The starting design is a nanobody of 121 residues, modelled against a DUF3224 domain-containing protein from Actinomycetes. No binding has been measured: every structure and outcome here is a computed prediction.

Target sequence: MTNTFTMRTWDEKVVSGPEDGPRYAHAHATFTYSGLIEGESACDYLLYYPGEGYTGSPQTAPGFERIEGSVDGRKGSFVIRHDVAYGADGIRGTFTVVEGSGTGELAGLSGTGTIGGVSETVNYTFDHRL

Starting nanobody: QVQLQESGGGLVQAGGSLRLSCAASGRTLSIVTIGWFRQAPGKEREFVAAIMWSSDITNYADSVKGRFTISRDNAKNTVYLQMNSLKPEDTAVYYCAASVTFPLIGPYEYWGQGTQVTVSS

This is the structural model for those sequences.
Amino acid sequence: MTNTFTMRTWDEKVVSGPEDGPRYAHAHATFTYSGLIEGESACDYLLYYPGEGYTGSPQTAPGFERIEGSVDGRKGSFVIRHDVAYGADGIRGTFTVVEGSGTGELAGLSGTGTIGGVSETVNYTFDHRL
Amino acid sequence: QVQLQESGGGLVQAGGSLRLSCAASGRTLSIVTIGWFRQAPGKEREFVAAIMWSSDITNYADSVKGRFTISRDNAKNTVYLQMNSLKPEDTAVYYCAASVTFPLIGPYEYWGQGTQVTVSS
Repeated sequence: MTNTFTMRTWDEKVVSGPEDGPRYAHAHATFTYSGLIEGESACDYLLYYPGEGYTGSPQTAPGFERIEGSVDGRKGSFVIRHDVAYGADGIRGTFTVVEGSGTGELAGLSGTGTIGGVSETVNYTFDHRL
Repeated sequence: QVQLQESGGGLVQAGGSLRLSCAASGRTLSIVTIGWFRQAPGKEREFVAAIMWSSDITNYADSVKGRFTISRDNAKNTVYLQMNSLKPEDTAVYYCAASVTFPLIGPYEYWGQGTQVTVSS
């Protein structure tokens, strides 16, 4: 089983600071999950760009993501909180299930995970409890 | 290395259309995203639109949504920006840029020389 999510859409807009300098951007993204998690999601990131213009990448991108589908075959929805960093070797991050966010068969879901990758398809781990 | 060459700029009346082309060469298999940016005199360079190299995922600035369409022809290693319903505010030098690192968010490491678009009233 390969645990991945793949970007479907990305809609990013500067919300604070100049377009060509240090700035914060809101990105609304959607993803498709495969593996232990199966389903569709929407994620809202706040991206911090410390450098100038469009020749740099964000330093960090905290966000919240709502996932709808299944975890290990159990159906429902849940929210995770991301802590994502960008670096020369790609995207790295951790996430945590927001307490009380699970619905359906995922009521009571808790857990943590990691993400990593360099493309539109990102690998994840998820250590969960029900 | 990736090289980018813009073409298709020019002078056009308000309400008219232009199509810009961005031809990519060199290590084109490494490209993740091609974006279009623009800069008017005395203004910040601003994002216009981006498209992923290997999928149909796009992102547009609010100011151009519904008027501009980004597309690609990977057989020709070319990305197009179809600009319709042009306004004088669209007057700028338009740059294409490539990211080889991240989808849609940059960094944009490679840039073309730019092509002038002038929209007259």

Residues are numbered sequentially along each chain, not by an antibody scheme. The nanobody's CDR3 lays Phe102, Pro103, Leu104 and Ile105 over a largely hydrophobic surface that includes target Met7, Trp10, Tyr86 and Ile91. From CDR2, Ile57 rests on the target strand from Met7 to Thr9, while framework Phe37, Phe47 and Trp111 gather around target Tyr54. Each design is built on the best one so far, called the parent, and compared with it.

The first design combines Ser54 to Phe in CDR2 with Ile105 to Val in CDR3. The serine only grazes target Glu120, whereas the isoleucine lies against target Trp10, Pro58 and Tyr86. Predicted binding is reduced, and the complex has no reliable model. Added bulk at 54 or a shorter side chain at 105 could be responsible.

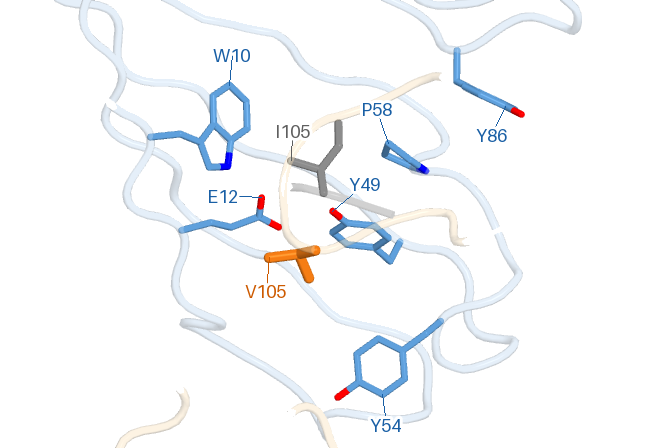
Ile105 to Val near target Trp10, Pro58 and Tyr86, with the old side chain in gray, the new one in orange and target residues in blue. Here and below, any dashes link polar atoms that lie close in one sampled model; the description keeps to bonds found in a majority of the models.

Next come Ser55 to Gly, Pro103 to Asp and Gly106 to Lys. Ser55 brushes target Glu120, Pro103 sits on target Met7, Ser119 and Glu120, and Gly106 skims target Gly56 and Ser57. The set is computed to be highly unfavorable, with no dependable placement. Among other possibilities, aspartate may loosen the loop and bring negative charge close to target Glu120.

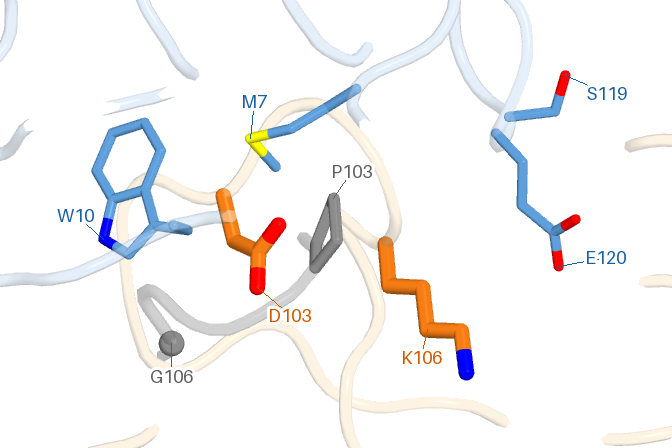
Pro103 to Asp and Gly106 to Lys, with target Met7, Trp10, Ser119 and Glu120.

Ser55 to Gly is also tried with Leu104 to Glu and Tyr108 to Asn. Leu104 leans on target Trp10, and Tyr108 shares a backbone hydrogen bond with target Tyr54. This design is predicted to bind much worse, and its position is uncertain. A carboxylate is probably a poor partner for the tryptophan ring, though the other replacements may contribute.

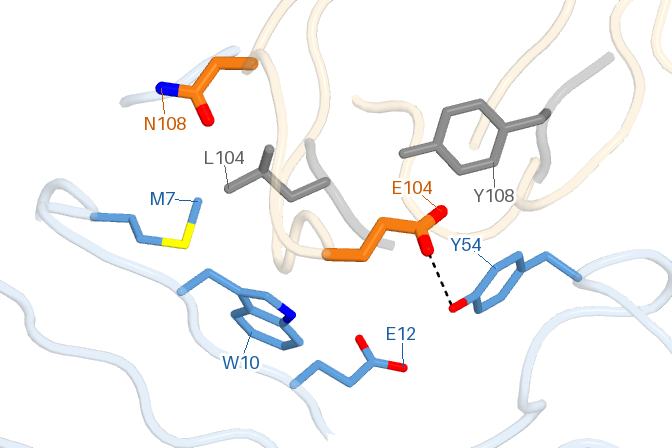
Leu104 to Glu and Tyr108 to Asn, with target Trp10, Glu12 and Tyr54.

Ile57 to Val and Leu104 to Ile alter the side chains resting on the target's Met7 strand and Trp10, respectively. Predicted binding is essentially unchanged. Both new residues keep the old contacts, suggesting some latitude in hydrophobic shape. The parent stays.

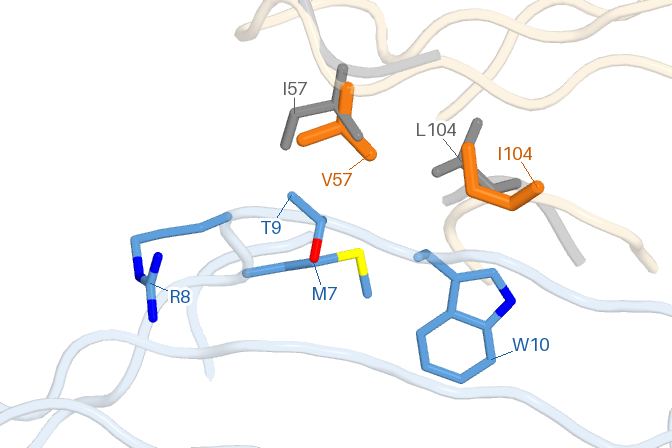
Ile57 to Val and Leu104 to Ile beside target Met7, Arg8, Thr9 and Trp10.

Another design carries Ser55 to Phe, Ile105 to Leu and Pro107 to Leu. Ser55 is at the rim, Ile105 is in the hydrophobic patch, and Pro107 lies along target Thr55, Gly56 and Ser57. Together they are predicted to be strongly deleterious. No trustworthy complex emerges, so the contacts cannot show why.

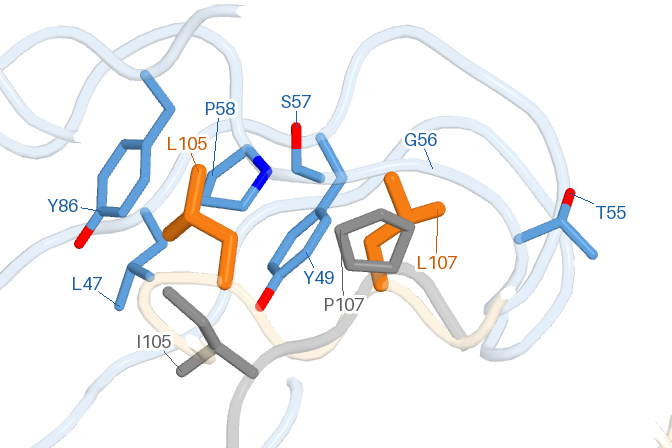
Ile105 to Leu and Pro107 to Leu, overlaid on the parent's pose, with target Tyr49, Gly56, Pro58 and Tyr86.

Leu104 to Phe and Pro107 to Ile again address the contacts with target Trp10 and the target's Thr55 loop. The pair is predicted to be neutral and is not kept. Phe104 reaches beyond Trp10 to target Leu47 and Tyr86, while Ile107 meets target Tyr49 and Gly56. Wider contact evidently need not bring a gain.

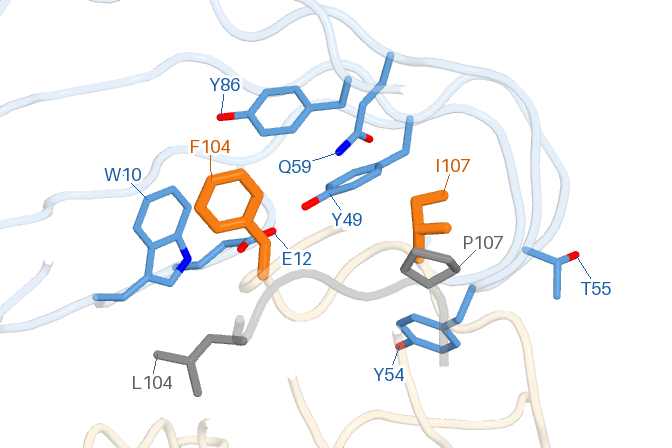
Leu104 to Phe and Pro107 to Ile, with target Trp10, Tyr49, Thr55 and Tyr86.

Phe102 to Trp is then paired with Ile105 to Arg. The phenylalanine touches target Ser57, Tyr86, Gly90 and Ile91, and the isoleucine touches target Trp10, Pro58 and Tyr86. Predicted binding is greatly improved, and this design becomes the parent.

The nanobody shifts its pose. Trp102 settles among target Phe5, Met7, Trp10, Phe31, Tyr86, Ile91, Glu120 and Val122, and hydrogen bonds to the backbone of target Ser119. Arg105 forms salt bridges with target Glu12 and Glu19 and lies against target Val14, Tyr49 and Tyr54. The large indole seems to fill a hydrophobic pocket while the arginine answers an acidic patch, though their shares of the gain cannot be separated.

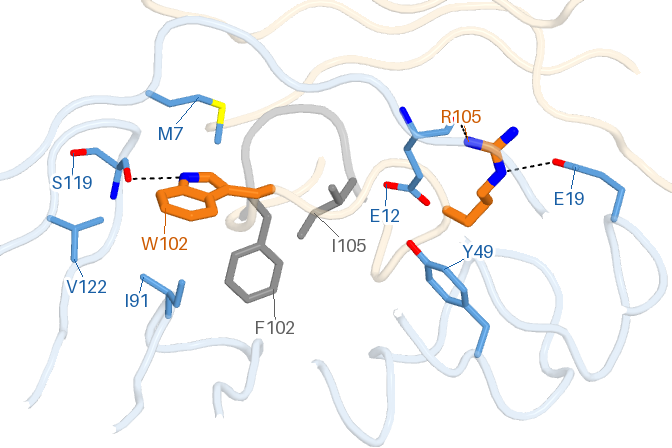
Phe102 to Trp and Ile105 to Arg, with target Met7, Glu12, Glu19, Tyr49, Ile91 and Ser119.

The following design makes Trp102 to Tyr in that pocket, Gly106 to Tyr where the loop passes lightly over target Tyr49 and Tyr54, and Pro107 to Gln beside target Gly56 and Ser57. The combination is predicted to be very harmful and yields no settled pose. Tyrosine may fill the pocket less well, and position 106 may lack room for a ring.

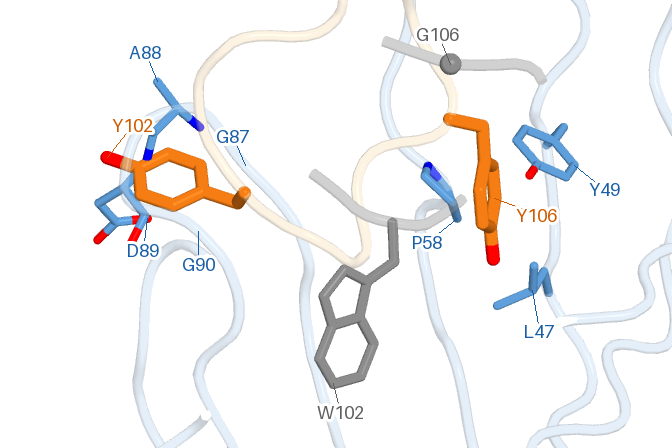
Trp102 to Tyr and Gly106 to Tyr, overlaid on the parent's pose, with target Leu47, Tyr49, Pro58 and Gly87.

Ile34 to Met, Ser55 to Ile and Pro107 to Tyr span all three CDRs. Ile34 has no lasting target contact, Ser55 grazes target Glu120, and Pro107 rests on target Gly56 and Ser57. The result is computed to be favorable, and all three pass into the new parent. Ile55 now lies on target Met7 and Glu120. Tyr107 spreads over target Tyr49, Pro50 and Tyr54 through Ser57, with a hydrogen bond to the backbone of target Gly51. Met34 remains out of contact, so the added packing at 55 and 107 is the likelier explanation.

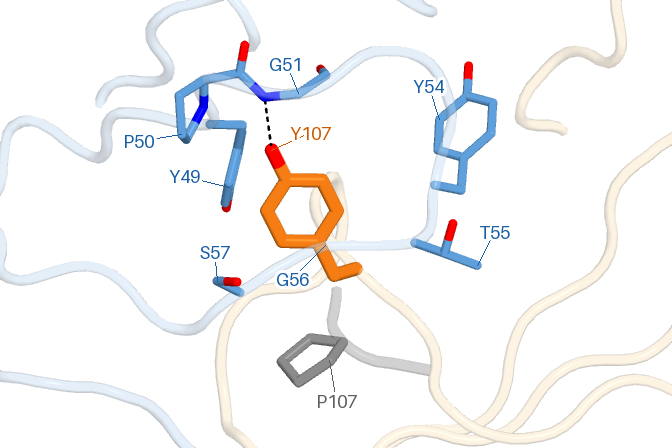
Pro107 to Tyr, with target Tyr49, Pro50, Gly51 and Tyr54 through Ser57.

Ile55 to Leu and Tyr107 to Phe modify those same contacts, on target Met7 and Glu120 and along the target's Tyr54 loop. They are predicted to be harmless, without displacing the parent. Leu55 keeps its partners, while Phe107 lies on target Thr55 through Pro58 and Gly87. The tyrosine's hydrogen bond therefore appears dispensable.

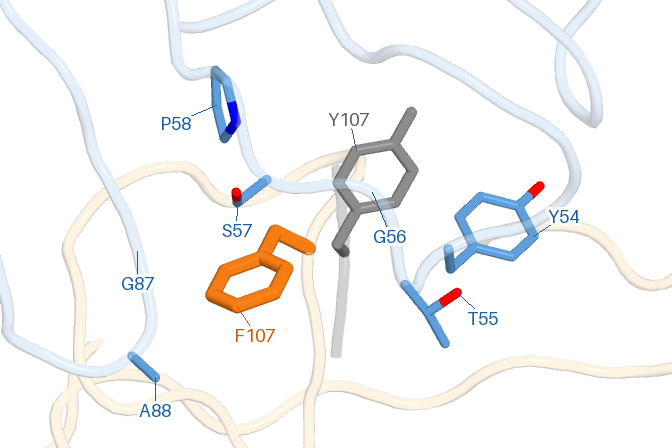
Tyr107 to Phe, with target Thr55, Gly56, Ser57, Pro58 and Gly87.

Met52 to Val changes a CDR2 residue now resting on target Met7 and Trp10, and Tyr107 to Leu changes the ring on the Tyr54 loop. Predicted binding is sharply reduced. Val52 reaches only Met7, Leu107 reaches only target Gly56 and Ser57, and Trp102 loses its hydrogen bond. Both smaller side chains probably leave useful surface uncovered.

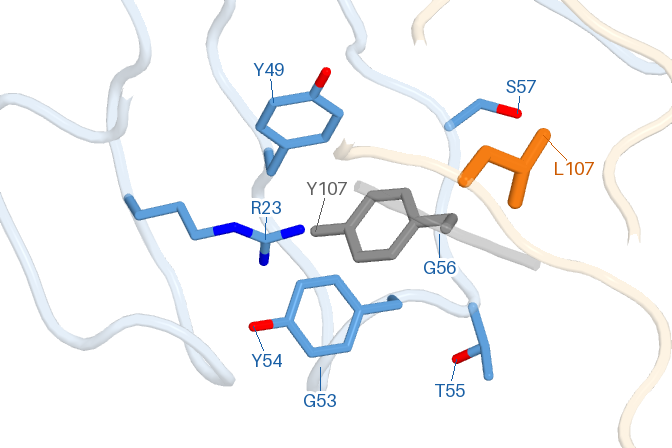
Tyr107 to Leu, with target Tyr49, Tyr54, Gly56 and Ser57.

Asp56 to Gly, at a CDR2 position with no steady partner, accompanies Tyr107 to Pro on the target loop. This design is predicted to bind worse. Proline covers just target Gly56 and Ser57, which again suggests that the ring is useful, although glycine could also make CDR2 floppier.

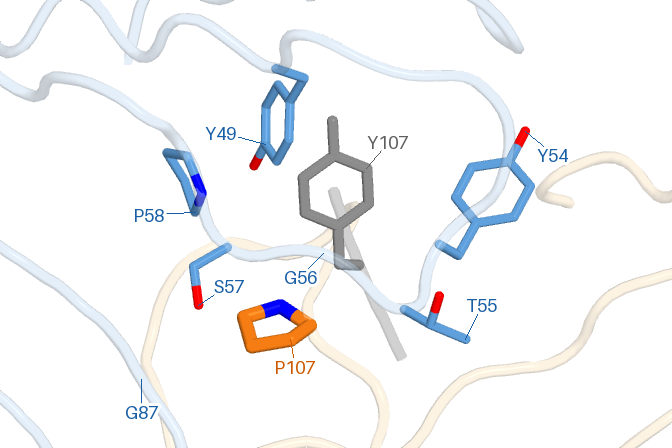
Tyr107 to Pro, with target Tyr49, Tyr54, Gly56 and Ser57.

Gly106 to Lys and Tyr107 to Phe alter neighbors. The glycine lightly touches target Glu12, Arg23, Tyr49 and Tyr54, next to the tyrosine's broad contact. The pair is computed to be very unfavorable and cannot be placed with confidence. Because Phe107 was tolerated earlier, suspicion falls on the lysine. Position 106 may need glycine's small size or backbone freedom.

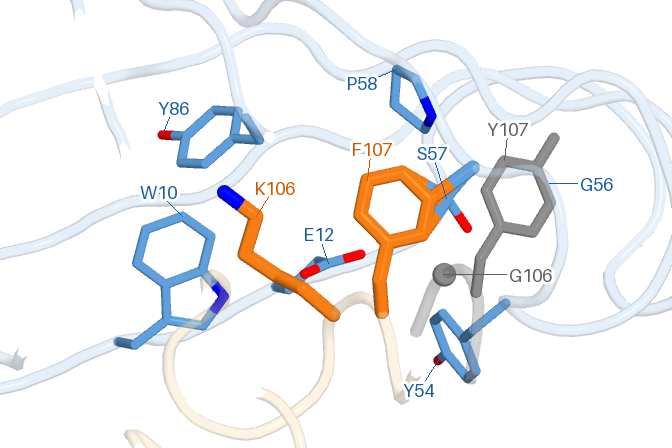
Gly106 to Lys and Tyr107 to Phe, with target Glu12, Tyr54, Gly56 and Ser57.

Ile57 to Trp, over target Met7, Thr9 and Trp10, is combined with Trp102 to Leu in the hydrophobic pocket. The replacements are predicted to be severely deleterious. Trp57 keeps those contacts and adds a hydrogen bond to the backbone of target Arg8, but Leu102 hardly reaches the pocket walls. The underfilled pocket is the probable cause.

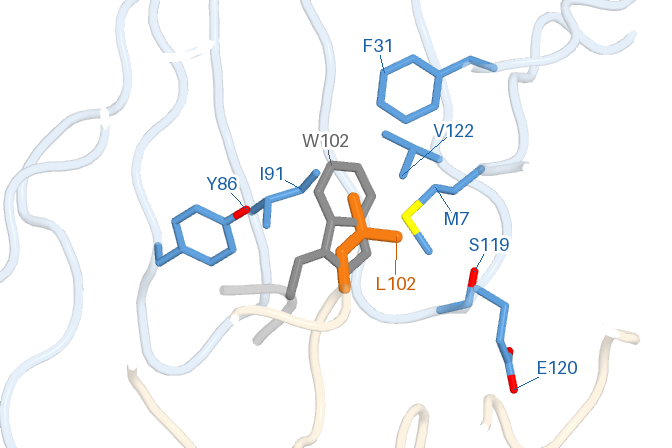
Trp102 to Leu, with target Met7, Phe31, Tyr86, Ile91 and Val122.

Val32 to Leu in CDR1 comes with Met52 to Arg. The valine just brushes target Val118, and the methionine lies on target Met7 and Trp10. These are predicted to be beneficial, and the design becomes the parent. Leu32 reaches target Ser119, Arg52 forms a salt bridge with target Glu120, and nanobody Thr101 gains a hydrogen bond to the backbone of target Gly90. The charge pair plausibly makes up for the methionine's lost packing, though the leucine may share the credit.

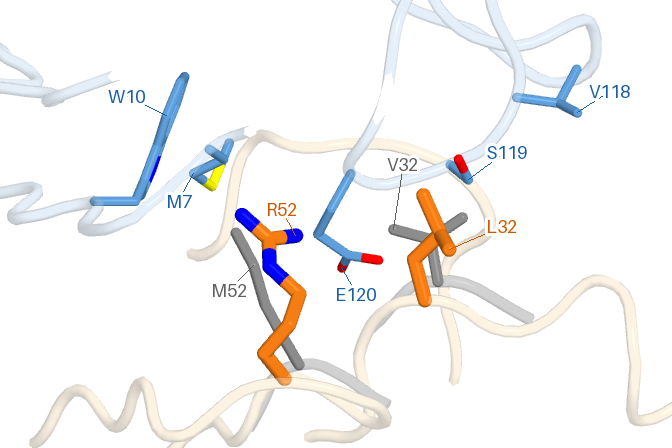
Met52 to Arg and Val32 to Leu, with target Met7, Val118, Ser119 and Glu120.

Leu32 to Gly and Tyr107 to Gly act on the contacts with target Ser119 and with target Thr55, Gly56, Ser57 and Gly87, where the ring now sits. Predicted binding is reduced. Gly32 loses touch with the target, and Gly107 makes backbone hydrogen bonds to target Tyr54 and Gly56 that apparently do not repay the missing packing.

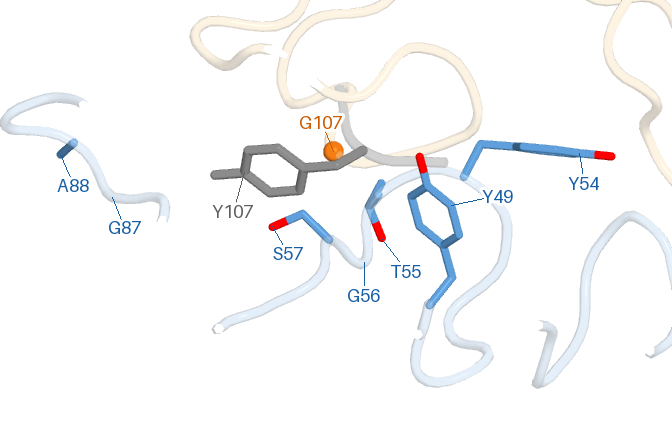
Tyr107 to Gly, with target Tyr54, Thr55, Gly56, Ser57 and Gly87.

Leu32 to Phe, beside target Ser119, is joined by Val100 to Thr, which rests on target Ala88. The pair is predicted to be harmful. Thr100 trades its packing for a hydrogen bond to the Ala88 backbone, and Phe32 finds no steady contact. The ring may fit this edge less well than leucine, or the polar exchange at 100 may be a poor one.

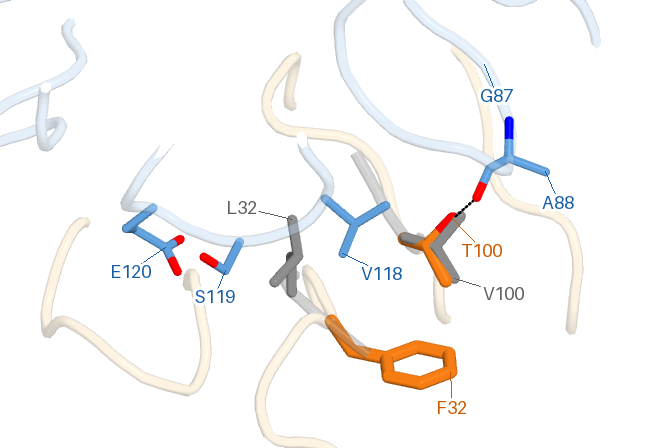
Val100 to Thr and Leu32 to Phe, with target Ala88, Val118 and Ser119.

The best design overall carries Val32 to Leu, Ile34 to Met, Met52 to Arg, Ser55 to Ile, Phe102 to Trp, Ile105 to Arg and Pro107 to Tyr. It is predicted to bind far better than the start, with a confidently modelled interface.

Its sequence: QVQLQESGGGLVQAGGSLRLSCAASGRTLSILTMGWFRQAPGKEREFVAAIRWSIDITNYADSVKGRFTISRDNAKNTVYLQMNSLKPEDTAVYYCAASVTWPLRGYYEYWGQGTQVTVSS

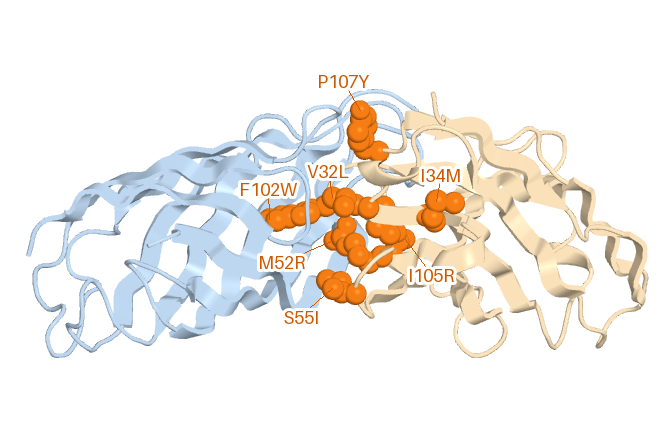
The final complex, with the target in pale blue, the nanobody in pale orange and the side chains that differ from the start as orange spheres.

Against this target, the predictions favor a large hydrophobic anchor flanked by positive charges. Tryptophan at nanobody position 102 fills the pocket lined by target Phe5, Met7, Trp10, Phe31, Tyr86, Ile91 and Val122. Arginine at 105 serves the acidic patch at target Glu12 and Glu19, and arginine at 52 pairs with target Glu120. They also favor tyrosine or phenylalanine at 107 along the target's Tyr54 loop, medium aliphatic residues at 32, 55 and 57, a hydrophobic residue at 104 against target Trp10, and the original framework aromatics around target Tyr54.

The predictions argue against shrinking 102 or 107, giving Gly106 a large side chain, or placing acidic residues at 103 or 104, although each of these was tried only alongside other replacements. Where packing is lost, a new hydrogen bond should not be expected to make up for it.